# Shaping a minibinder against translation initiation factor IF-3

## The starting design

The starting design was a three-helix minibinder of 68 residues, modelled with its first two helices lying against translation initiation factor IF-3 from Candidatus Roizmanbacteria. Every structure and outcome described here was computed, and no binding was measured.

Target sequence, possibly one domain of the protein: MRRSPSKKDIRRRSIRVNDEIRAPQVRVLDDQNKQVGLMSSYEALVEARKRGIDLVEIAPKAVPPVVKLIELNKYLYLLAKKEKNESHGKTEVKEIKLGLFVAENDATRLALRAKEFLEKNHQVKLSLWLKGRQLELKQEARAFLTRFIAQVGIAKTVSEPVMQGKVLRVIITQQK

Starting binder: SDETDEIFEEFLGNMIKFFQEYMMEGDYDAYYDFLELVDIIEDMPDLSPRQRRRFRRLVRRYRRMMNQ

Computed backbone of the complex, before any changes:
């Protein structure tokens, strides 16, 4: 079973090295990113062995694949350093749809679901749908959202709730 | 040179493809290959000023999109 991705989890893909690299053509770079040439993976491996260094596949999805003449441990160190310097993984905005008179048990379940999303570093868009004459109950709708957000417990609003057609919307994020 | 131009277009084409795969499918292998291609192109020595400007503009736009 695959875990939900994070930057650390994504780096668990295997990195092919040396004779694990099998391609009719690869683009070969040295450890300073200078062009060495376009050649078969076998020819690239011969070049790596001549230099007493590893052949590491750094961009397997490229066409042709990109490989580098570099010590494996040095590459892994530089890769880990690069990962620390990048932003955290992709934050998604998850939507939770609400009704003004949703039952208490359902509201509790939805609040727990919102909390789970926030704990996973997602934002949550709360969409409160107002039907028919409920559109006249804007103060009650805002009060419901305030209570719902309080029930989530670890949430703060990004901005004030906004009415968009028949839907009162607010984005919430995790309170530190 | 003609060879440098061909290699630049190859790397730039791959870079664009990887960004699209990351943004459309959440493919983090593509994200990390995108980062490698950015580093490689940054280090290319003989790009024209026009090529460098196109590259830097794309990278700046892509990094903004990833932060939204």
């Amino acid at each position: 079973m695959r875990r939900s991705p994070s930057k650390k989890d994504i780096r668990r893909r295997s990195i092919r090295v040396n004779d694990e690299i099998r391609a009719p053509q690869v683009r070969v770079l040295d450890d300073q990113n200078k062009q060495v040439g376009l050649m078969s993976s076998y020819e690239a491996l011969v070049e790596a062995r001549k230099r007493g260094i590893d052949l590491v596949e750094i961009a397997p999805k490229a066409v042709p694949p990109v490989v580098k003449l570099i010590e494996l441990n040095k590459y892994l160190y530089l890769l880990a350093k690069k990962e620390k310097n990048e932003s955290h993984g992709k934050t998604e905005v998850k939507e939770i749809k609400l009704g003004l008179f949703v039952a208490e048990n359902d509201a509790t379940r939805l609040a727990l679901r919102a909390k789970e999303f926030l704990e996973k570093n997602h934002q949550v868009k709360l969409s409160l749908w107002l039907k028919g004459r409920q559109l006249e109950l804007k103060q009650e709708a805002r009060a419901f959202l305030t209570r719902f957000i309080a029930q989530v417990g670890i949430a703060k609003t990004v901005s004030e709730p906004v009415m968009q057609g028949k839907v009162l919307r607010v984005i919430i994020t995790q309170q530190k | 040179s003609d060879e440098t131009d061909e290699i630049f277009e190859e790397f730039l084409g791959n870079m664009i493809k990887f960004f699209q795969e990351y943004m459309m499918e959440g493919d983090y292998d593509a994200y990390y290959d995108f980062l490698e291609l950015v580093d490689i192109i940054e280090d290319m020595p003989d790009l024209s000023p026009r090529q460098r400007r196109r590259f830097r503009r794309l990278v700046r736009r892509y990094r903004r999109m990833m932060n939204q």

Binder helix 1 ran from target R27 and Q35 to a loop spanning target P60 to P64. Binder helix 2 crossed target I10, R13, I58, Y75 and K82 and reached target L29 and N33, while helix 3 contributed a salt bridge from binder R63 to target E86.

All mutations were in the binder. Each candidate was built from the baseline, meaning the best design so far, and compared with it.

## Contacts with the target's strands

Candidate 1, F11Q+E36M+N67H, scored far below the baseline and could not be placed reliably on the target. Binder F11 had rested against target R27, and binder E36 had lain against target I58 and Y75, hydrogen-bonding to Y75 and pairing with target K82. Methionine cannot reproduce those polar interactions, and glutamine lacks an aromatic face, so either loss may have mattered. Binder N67 had no regular partner.

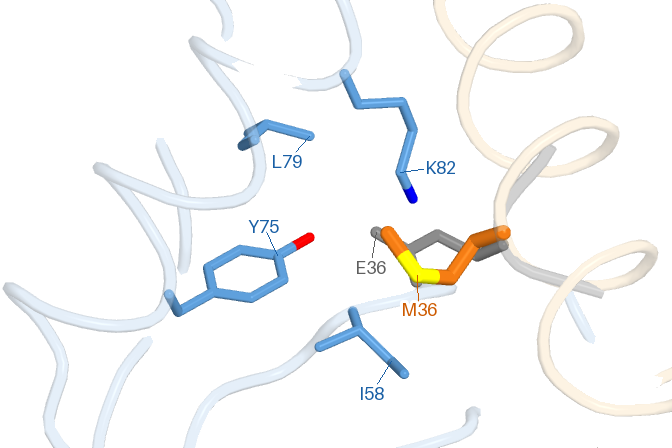
E36M overlaid on the earlier pose near target I58, Y75, L79 and K82, with the old side chain gray, the new one orange and target residues blue. Throughout, dashed lines are the polar contacts of just the one model drawn; the description keeps to bonds found in a majority of the models.

With E10M+I40Y, candidate 2, predicted affinity fell steeply, and the binding mode became uncertain. Binder E10 had formed a salt bridge with target R27 and touched target P64, while binder I40 had met target L29. One mutation removed a complementary charge and the other put a large ring at a compact hydrophobic contact. Their effects could not be separated.

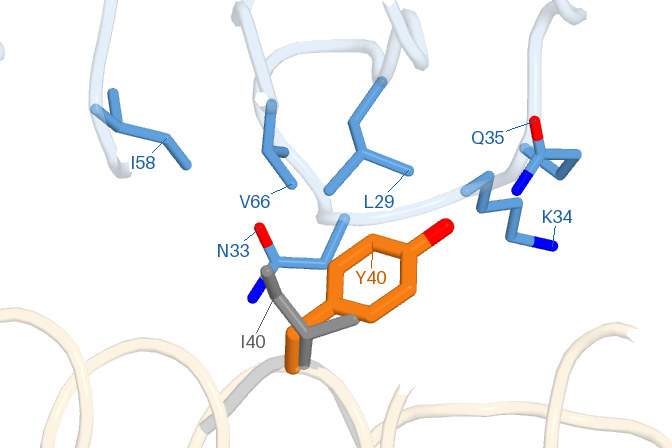
I40Y overlaid on the earlier pose near target L29, N33, I58 and V66.

## Around the target's K61 loop

Candidate 3, D2P+K17R+Y28K, scored above the baseline and replaced it. Binder K17 had only grazed target K61 and V63, whereas arginine, with its longer reach and additional donors, hydrogen-bonded to the backbone of target K61. Binder K28 gave up the tyrosine's packing against target P5 and I10, and position 2 remained without a steady partner.

The new bond may have helped, but contacts were also lost: binder A30 and Y32 left target K61 and I10, respectively, and binder D33 lost its bond to the target K61 backbone. All three mutations were carried forward, with none individually credited.

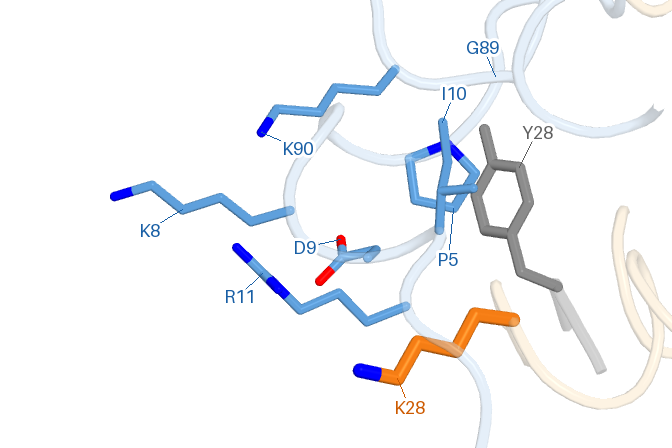
Y28K beside target P5, K8, D9 and I10.

Y22E+M23V+N67H, candidate 4, was predicted to be severely damaging and yielded no dependable complex. None of the original residues had a consistent target partner, so the contacts did not explain the result. Valine's low helix propensity could have contributed, as could N67H, which was shared with candidate 1.

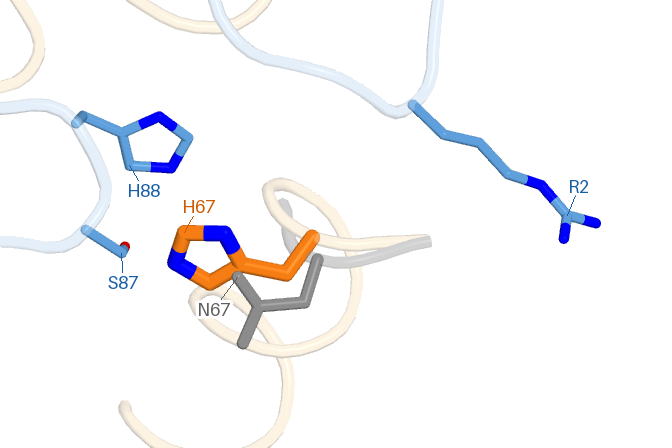
N67H overlaid on the earlier pose near target R2, S87 and H88.

Predicted affinity dropped sharply for candidate 5, E10Q+F18W+Q68R, whose placement was unresolved. Glutamine kept the size of binder E10 but removed its charge opposite target R27. Tryptophan may also have been too bulky where binder F18 had lain against target K61 and A62. Binder Q68 had no stable contact to lose.

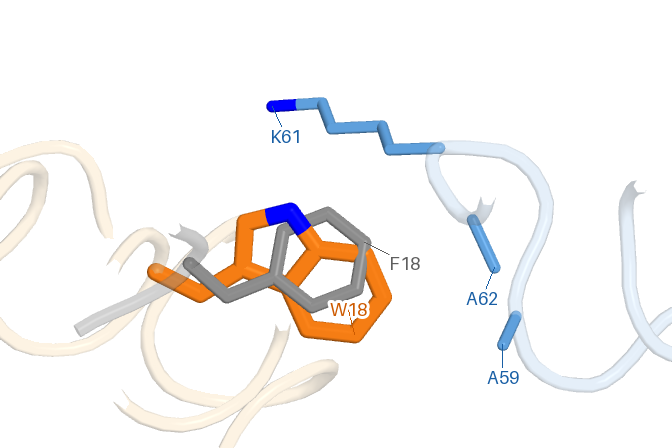
F18W beside target A59, K61 and A62.

Candidate 6, E10D+R17K+D29L, also scored far below the baseline, with no trustworthy pose. Aspartate preserved the charge of binder E10 but shortened its reach toward target R27. Leucine could not keep the salt bridge that binder D29 by then made with target R13. R17K removed the arginine bonded to the target K61 backbone, although lysine had been compatible with the starting complex, making the changes to the acids the likelier causes.

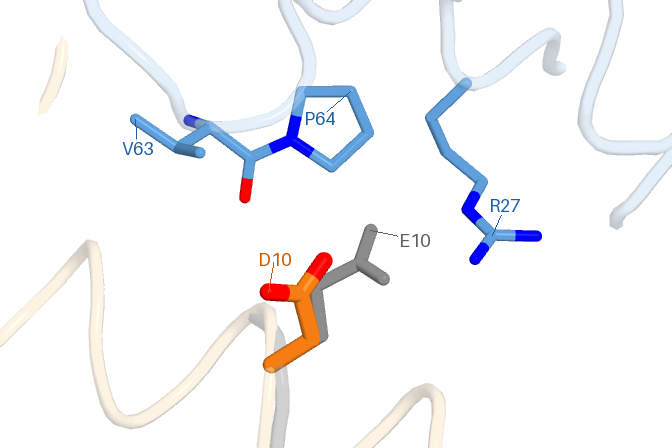
E10D overlaid on the earlier pose near target R27, V63 and P64.

## Helix 2 and its neighbors

For candidate 7, R17V+I40R+D43E, predicted affinity fell a long way and no clear docking emerged. Valine could not offer the hydrogen bond from binder R17 to the target K61 backbone. Arginine brought a charge to binder I40's nonpolar contact with target L29, and glutamate lengthened the side chain with which binder D43 had bonded to target N33. Any of these could have disturbed the fit.

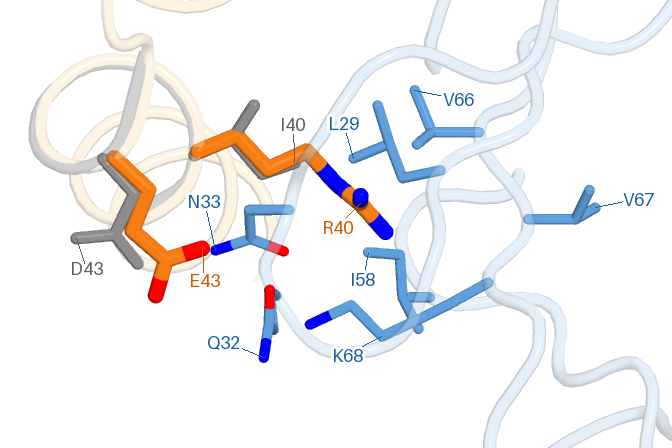
I40R and D43E overlaid on the earlier pose near target L29, Q32, N33 and I58.

F18L+L35D, candidate 8, was predicted to be advantageous, and both mutations entered the baseline. Binder L18 kept the phenylalanine's contact with target K61 but not with A62. Binder L35 had packed against target E86, and the aspartate instead formed a salt bridge with target K82, despite lying near the like charge of E86.

Elsewhere, binder Y22 bonded to the backbone of target R3, binder M23 met target R2, and binder A30 returned to target K61. Binder E36 lost its pairing with target K82, and binder Y32 left target E83. The gain may therefore have come from these wider adjustments as much as from either new side chain.

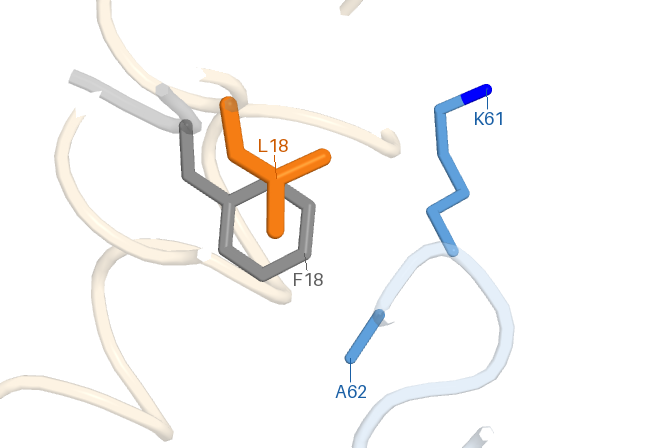
F18L beside target K61 and A62.

Candidate 9, M24R+Y32L+L37M, scored far below the new baseline and lacked a well-defined pose. In that baseline, binder Y32 was again packed against target I10, while binder M24 and L37 only brushed target R2 and V66, respectively. Losing the aromatic ring was one plausible cause, and placing an arginine near target R2 was another.

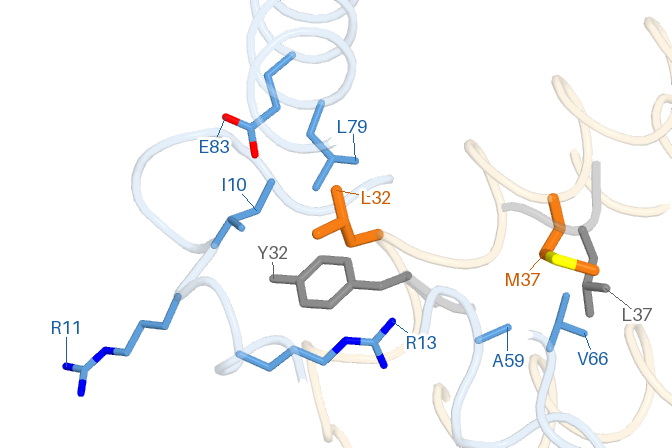
Y32L and L37M overlaid on the earlier pose near target I10, R13, V66 and L79.

Y32L+E42Q, candidate 10, was likewise predicted to be very damaging, leaving the binder's position in doubt. Because binder E42 had no lasting target contact, suspicion fell more heavily on Y32L. Leucine is hydrophobic but may not cover target I10 as tyrosine did. The lost negative charge remained an alternative explanation.

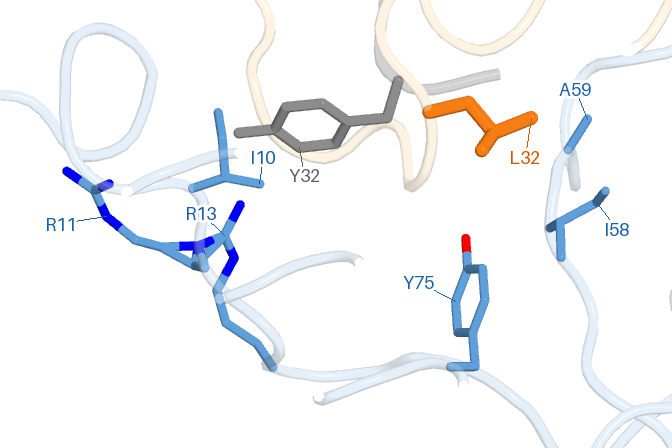
Y32L among target I10, R11, R13 and Y75.

Candidate 11 combined I7L+Y32L+E36T, and predicted affinity fell heavily, again without a credible complex. Besides removing the ring at target I10, it shortened binder E36 to threonine, probably too short to keep the hydrogen bond with target Y75. I7L was a milder change, at a contact with target Q35. Y32L had now accompanied three large losses, though it was never tested alone.

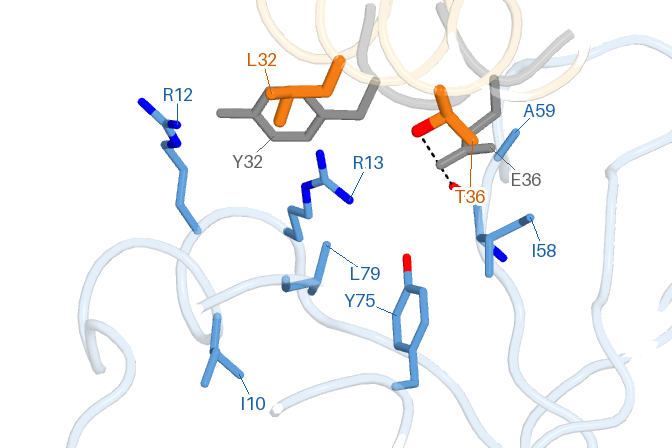
E36T and Y32L near target I10, R13, I58 and Y75.

## The rim of the interface

N14L+K28H+D43Y, candidate 12, scored far below the baseline, although the binder remained docked. Binder L14 still touched target A62 but could not make the asparagine's hydrogen bond to the target V63 backbone. Binder H28 lost the bond that lysine had by then formed with the target D9 backbone, and binder Y43 merely skimmed target Q32 and N33, where aspartate had bonded to N33.

Binder E10 also left target P64, and binder R17 lost its bond to target K61. The result suggested that these polar links were collectively important.

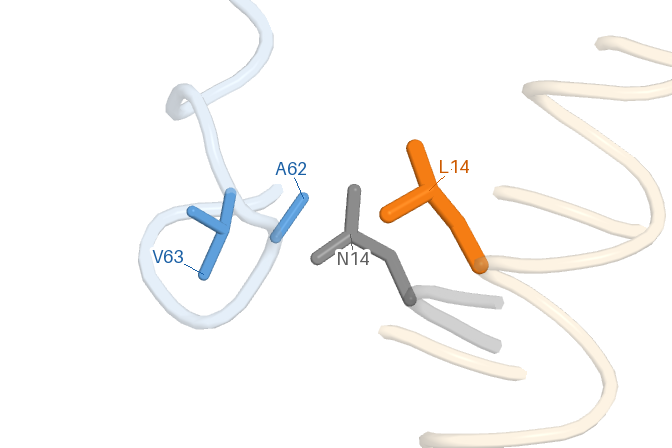
N14L beside target A62 and V63.

Candidate 13, I7L+R61M, was predicted to be tolerated, scoring about level with the baseline, and was not adopted. Binder L7 kept the contact with target Q35 and added target R27, while binder K28 gained packing against target D9. Position 61 had no steady partner before or after. This made I7L an unlikely cause of the loss in candidate 11.

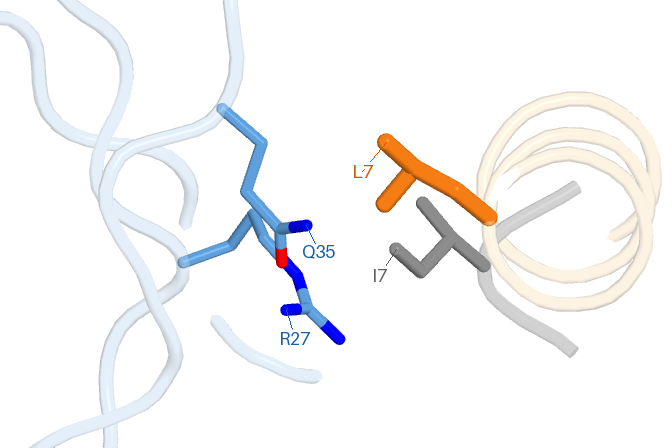
I7L beside target R27 and Q35.

Predicted affinity declined greatly with candidate 14, I7Q+E25A+A30V, and no convincing arrangement was found. Glutamine made binder I7's contact with target Q35 polar, and alanine removed the charge of binder E25 from the fringe of target R2. Branched valine may have crowded target K61, where binder A30 had fitted.

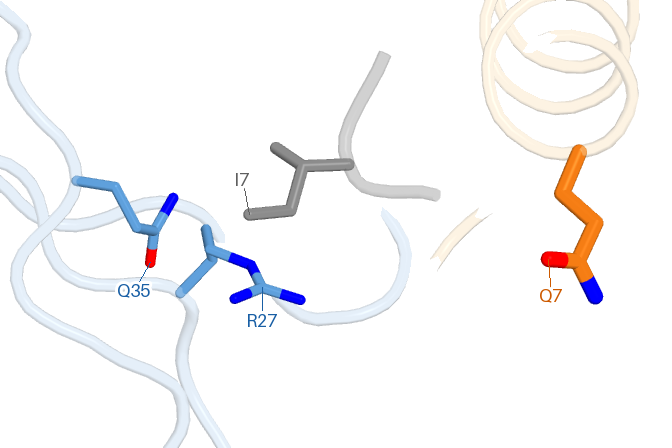
I7Q overlaid on the earlier pose near target R27 and Q35.

R61M+M66I, candidate 15, left predicted affinity essentially unchanged, so the baseline stood. Binder M66 had packed against target R3 and shared a backbone hydrogen bond with it, whereas binder I66 made no persistent contact. Position 61 was again unengaged. The helix 3 contact thus appeared dispensable.

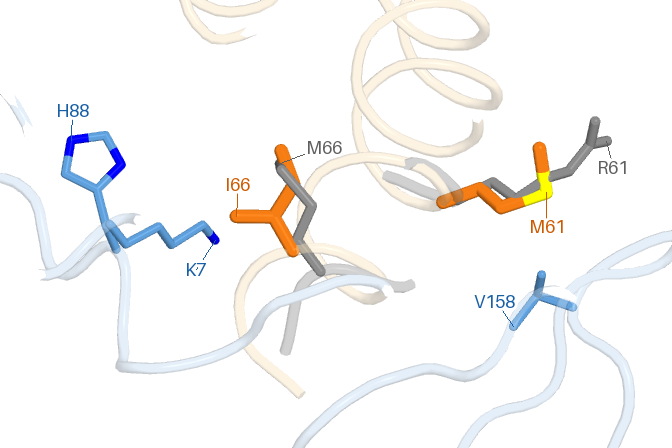
M66I and R61M with target K7, H88 and V158, with the old binder overlaid on the new pose.

## The acidic face of helix 2

Candidate 16, Y32E+E36Y+M66Y, scored below the baseline and shifted on the target. Binder E32 traded packing against target I10 for a salt bridge with target R13. Binder Y36 kept contact with target I58 and Y75 but lost the hydrogen bond, and binder Y66 no longer held target R3. Binder E21, Y22 and M23 also lost their links to target K61, R3 and R2, respectively. The new ion pair apparently could not offset these losses.

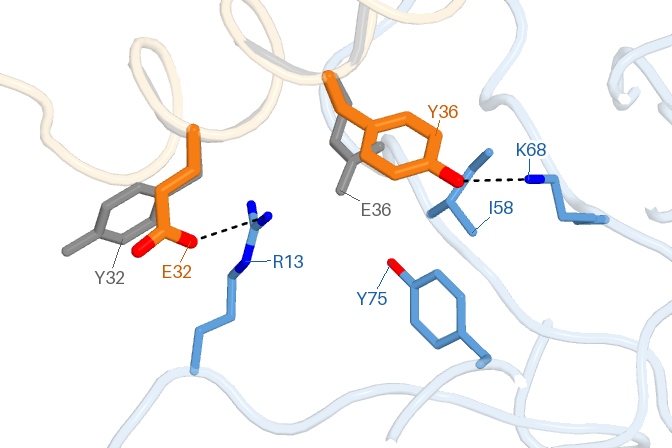
E36Y and Y32E near target R13, I58, K68 and Y75, with the old binder overlaid on the new pose.

E25Q+G26E+E36Q, candidate 17, was predicted to be strongly damaging and gave no reliable binding mode. Glutamine matches binder E36 in size but is a weaker acceptor for the hydroxyl of target Y75. Binder E25 and G26 had been only marginally in touch with target R2. However, glycine can adopt conformations that glutamate resists, so the turn between the helices may also have suffered.

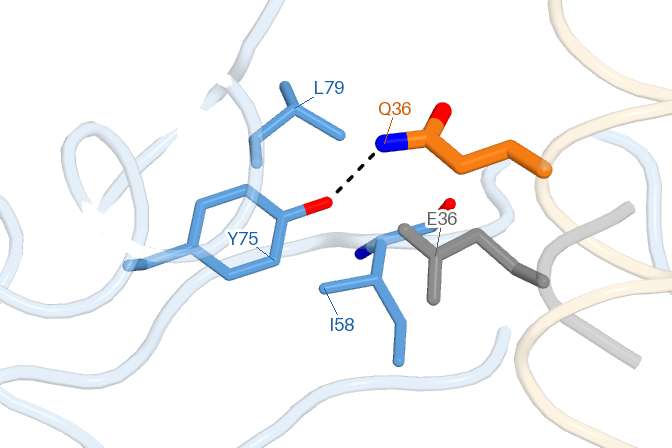
E36Q beside target I58, Y75 and L79.

With R17F+D29N+D33Q, candidate 18, predicted affinity fell and the pose moved. Binder F17 could not make arginine's bond to the target K61 backbone. Binder Q33 retained its own bond to that backbone and its packing along target A59 to K61, but lost the salt bridge with target R13. Position 29 made only glancing contacts in either form.

Binder F11 and Y32 gained contacts with target V66 and R11, respectively, while binder A30 left target K61. The added packing seemingly did not replace the lost polar interactions.

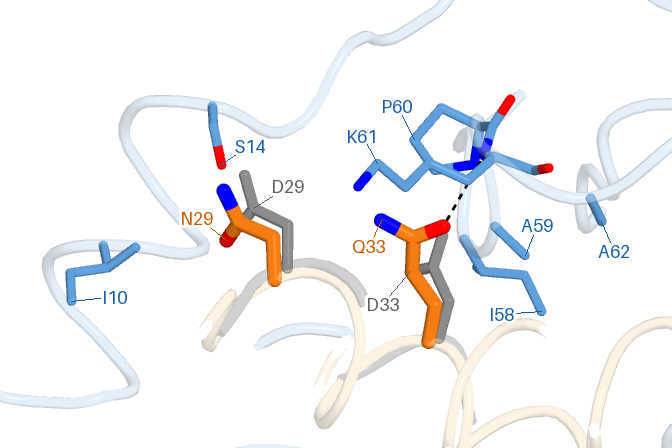
D33Q and D29N near target I10, S14, A59, P60 and K61, with the old binder overlaid on the new pose.

## The final design

The best design was candidate 8, carrying D2P+K17R+F18L+Y28K+L35D. It scored far above the starting design, and its interface was predicted with confidence.

Final binder: SPETDEIFEEFLGNMIRLFQEYMMEGDKDAYYDFDELVDIIEDMPDLSPRQRRRFRRLVRRYRRMMNQ

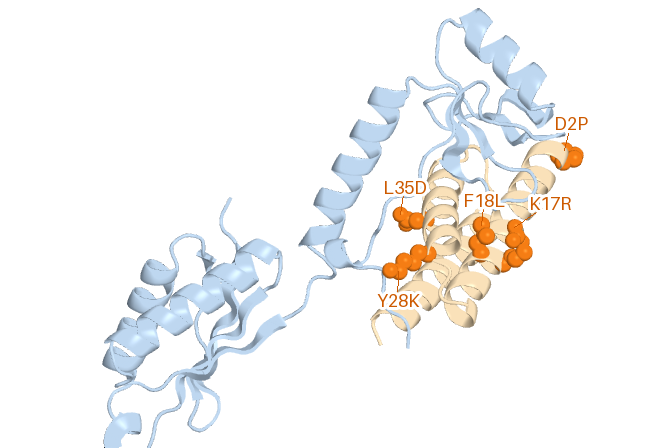
The whole final complex, with the target pale blue, the binder pale orange and the side chains that differ from the start shown as orange spheres.

## What the target wants from a binder

The predictions favored acidic side chains facing the target's basic residues: binder E10 at target R27, E21 and D27 at target K61, D33 at target R13, and D35 and D39 at target K82. They also favored hydrogen bonds from binder N14 and R17 to the target V63 and K61 backbones, from binder E36 to target Y75, and from binder D43 to target N33.

Among the packing residues, the preferred design had tyrosine at binder position 32 against target I10, isoleucine at 40 against target L29 and I58, phenylalanine at 11 against target R27, and leucine at 18 and alanine at 30 beside target K61. Binder Y22 and M23 engaged the target's N-terminal loop. Position 7 accepted isoleucine or leucine, and positions 61 and 66 allowed some variation.

The predictions argued against neutralizing or shortening binder E10 and E36, replacing Y32, adding bulk at positions 18, 30 and 40, or exchanging hydrogen-bonding side chains for hydrophobic ones. Since every candidate changed several residues, these preferences remained inferences from combinations.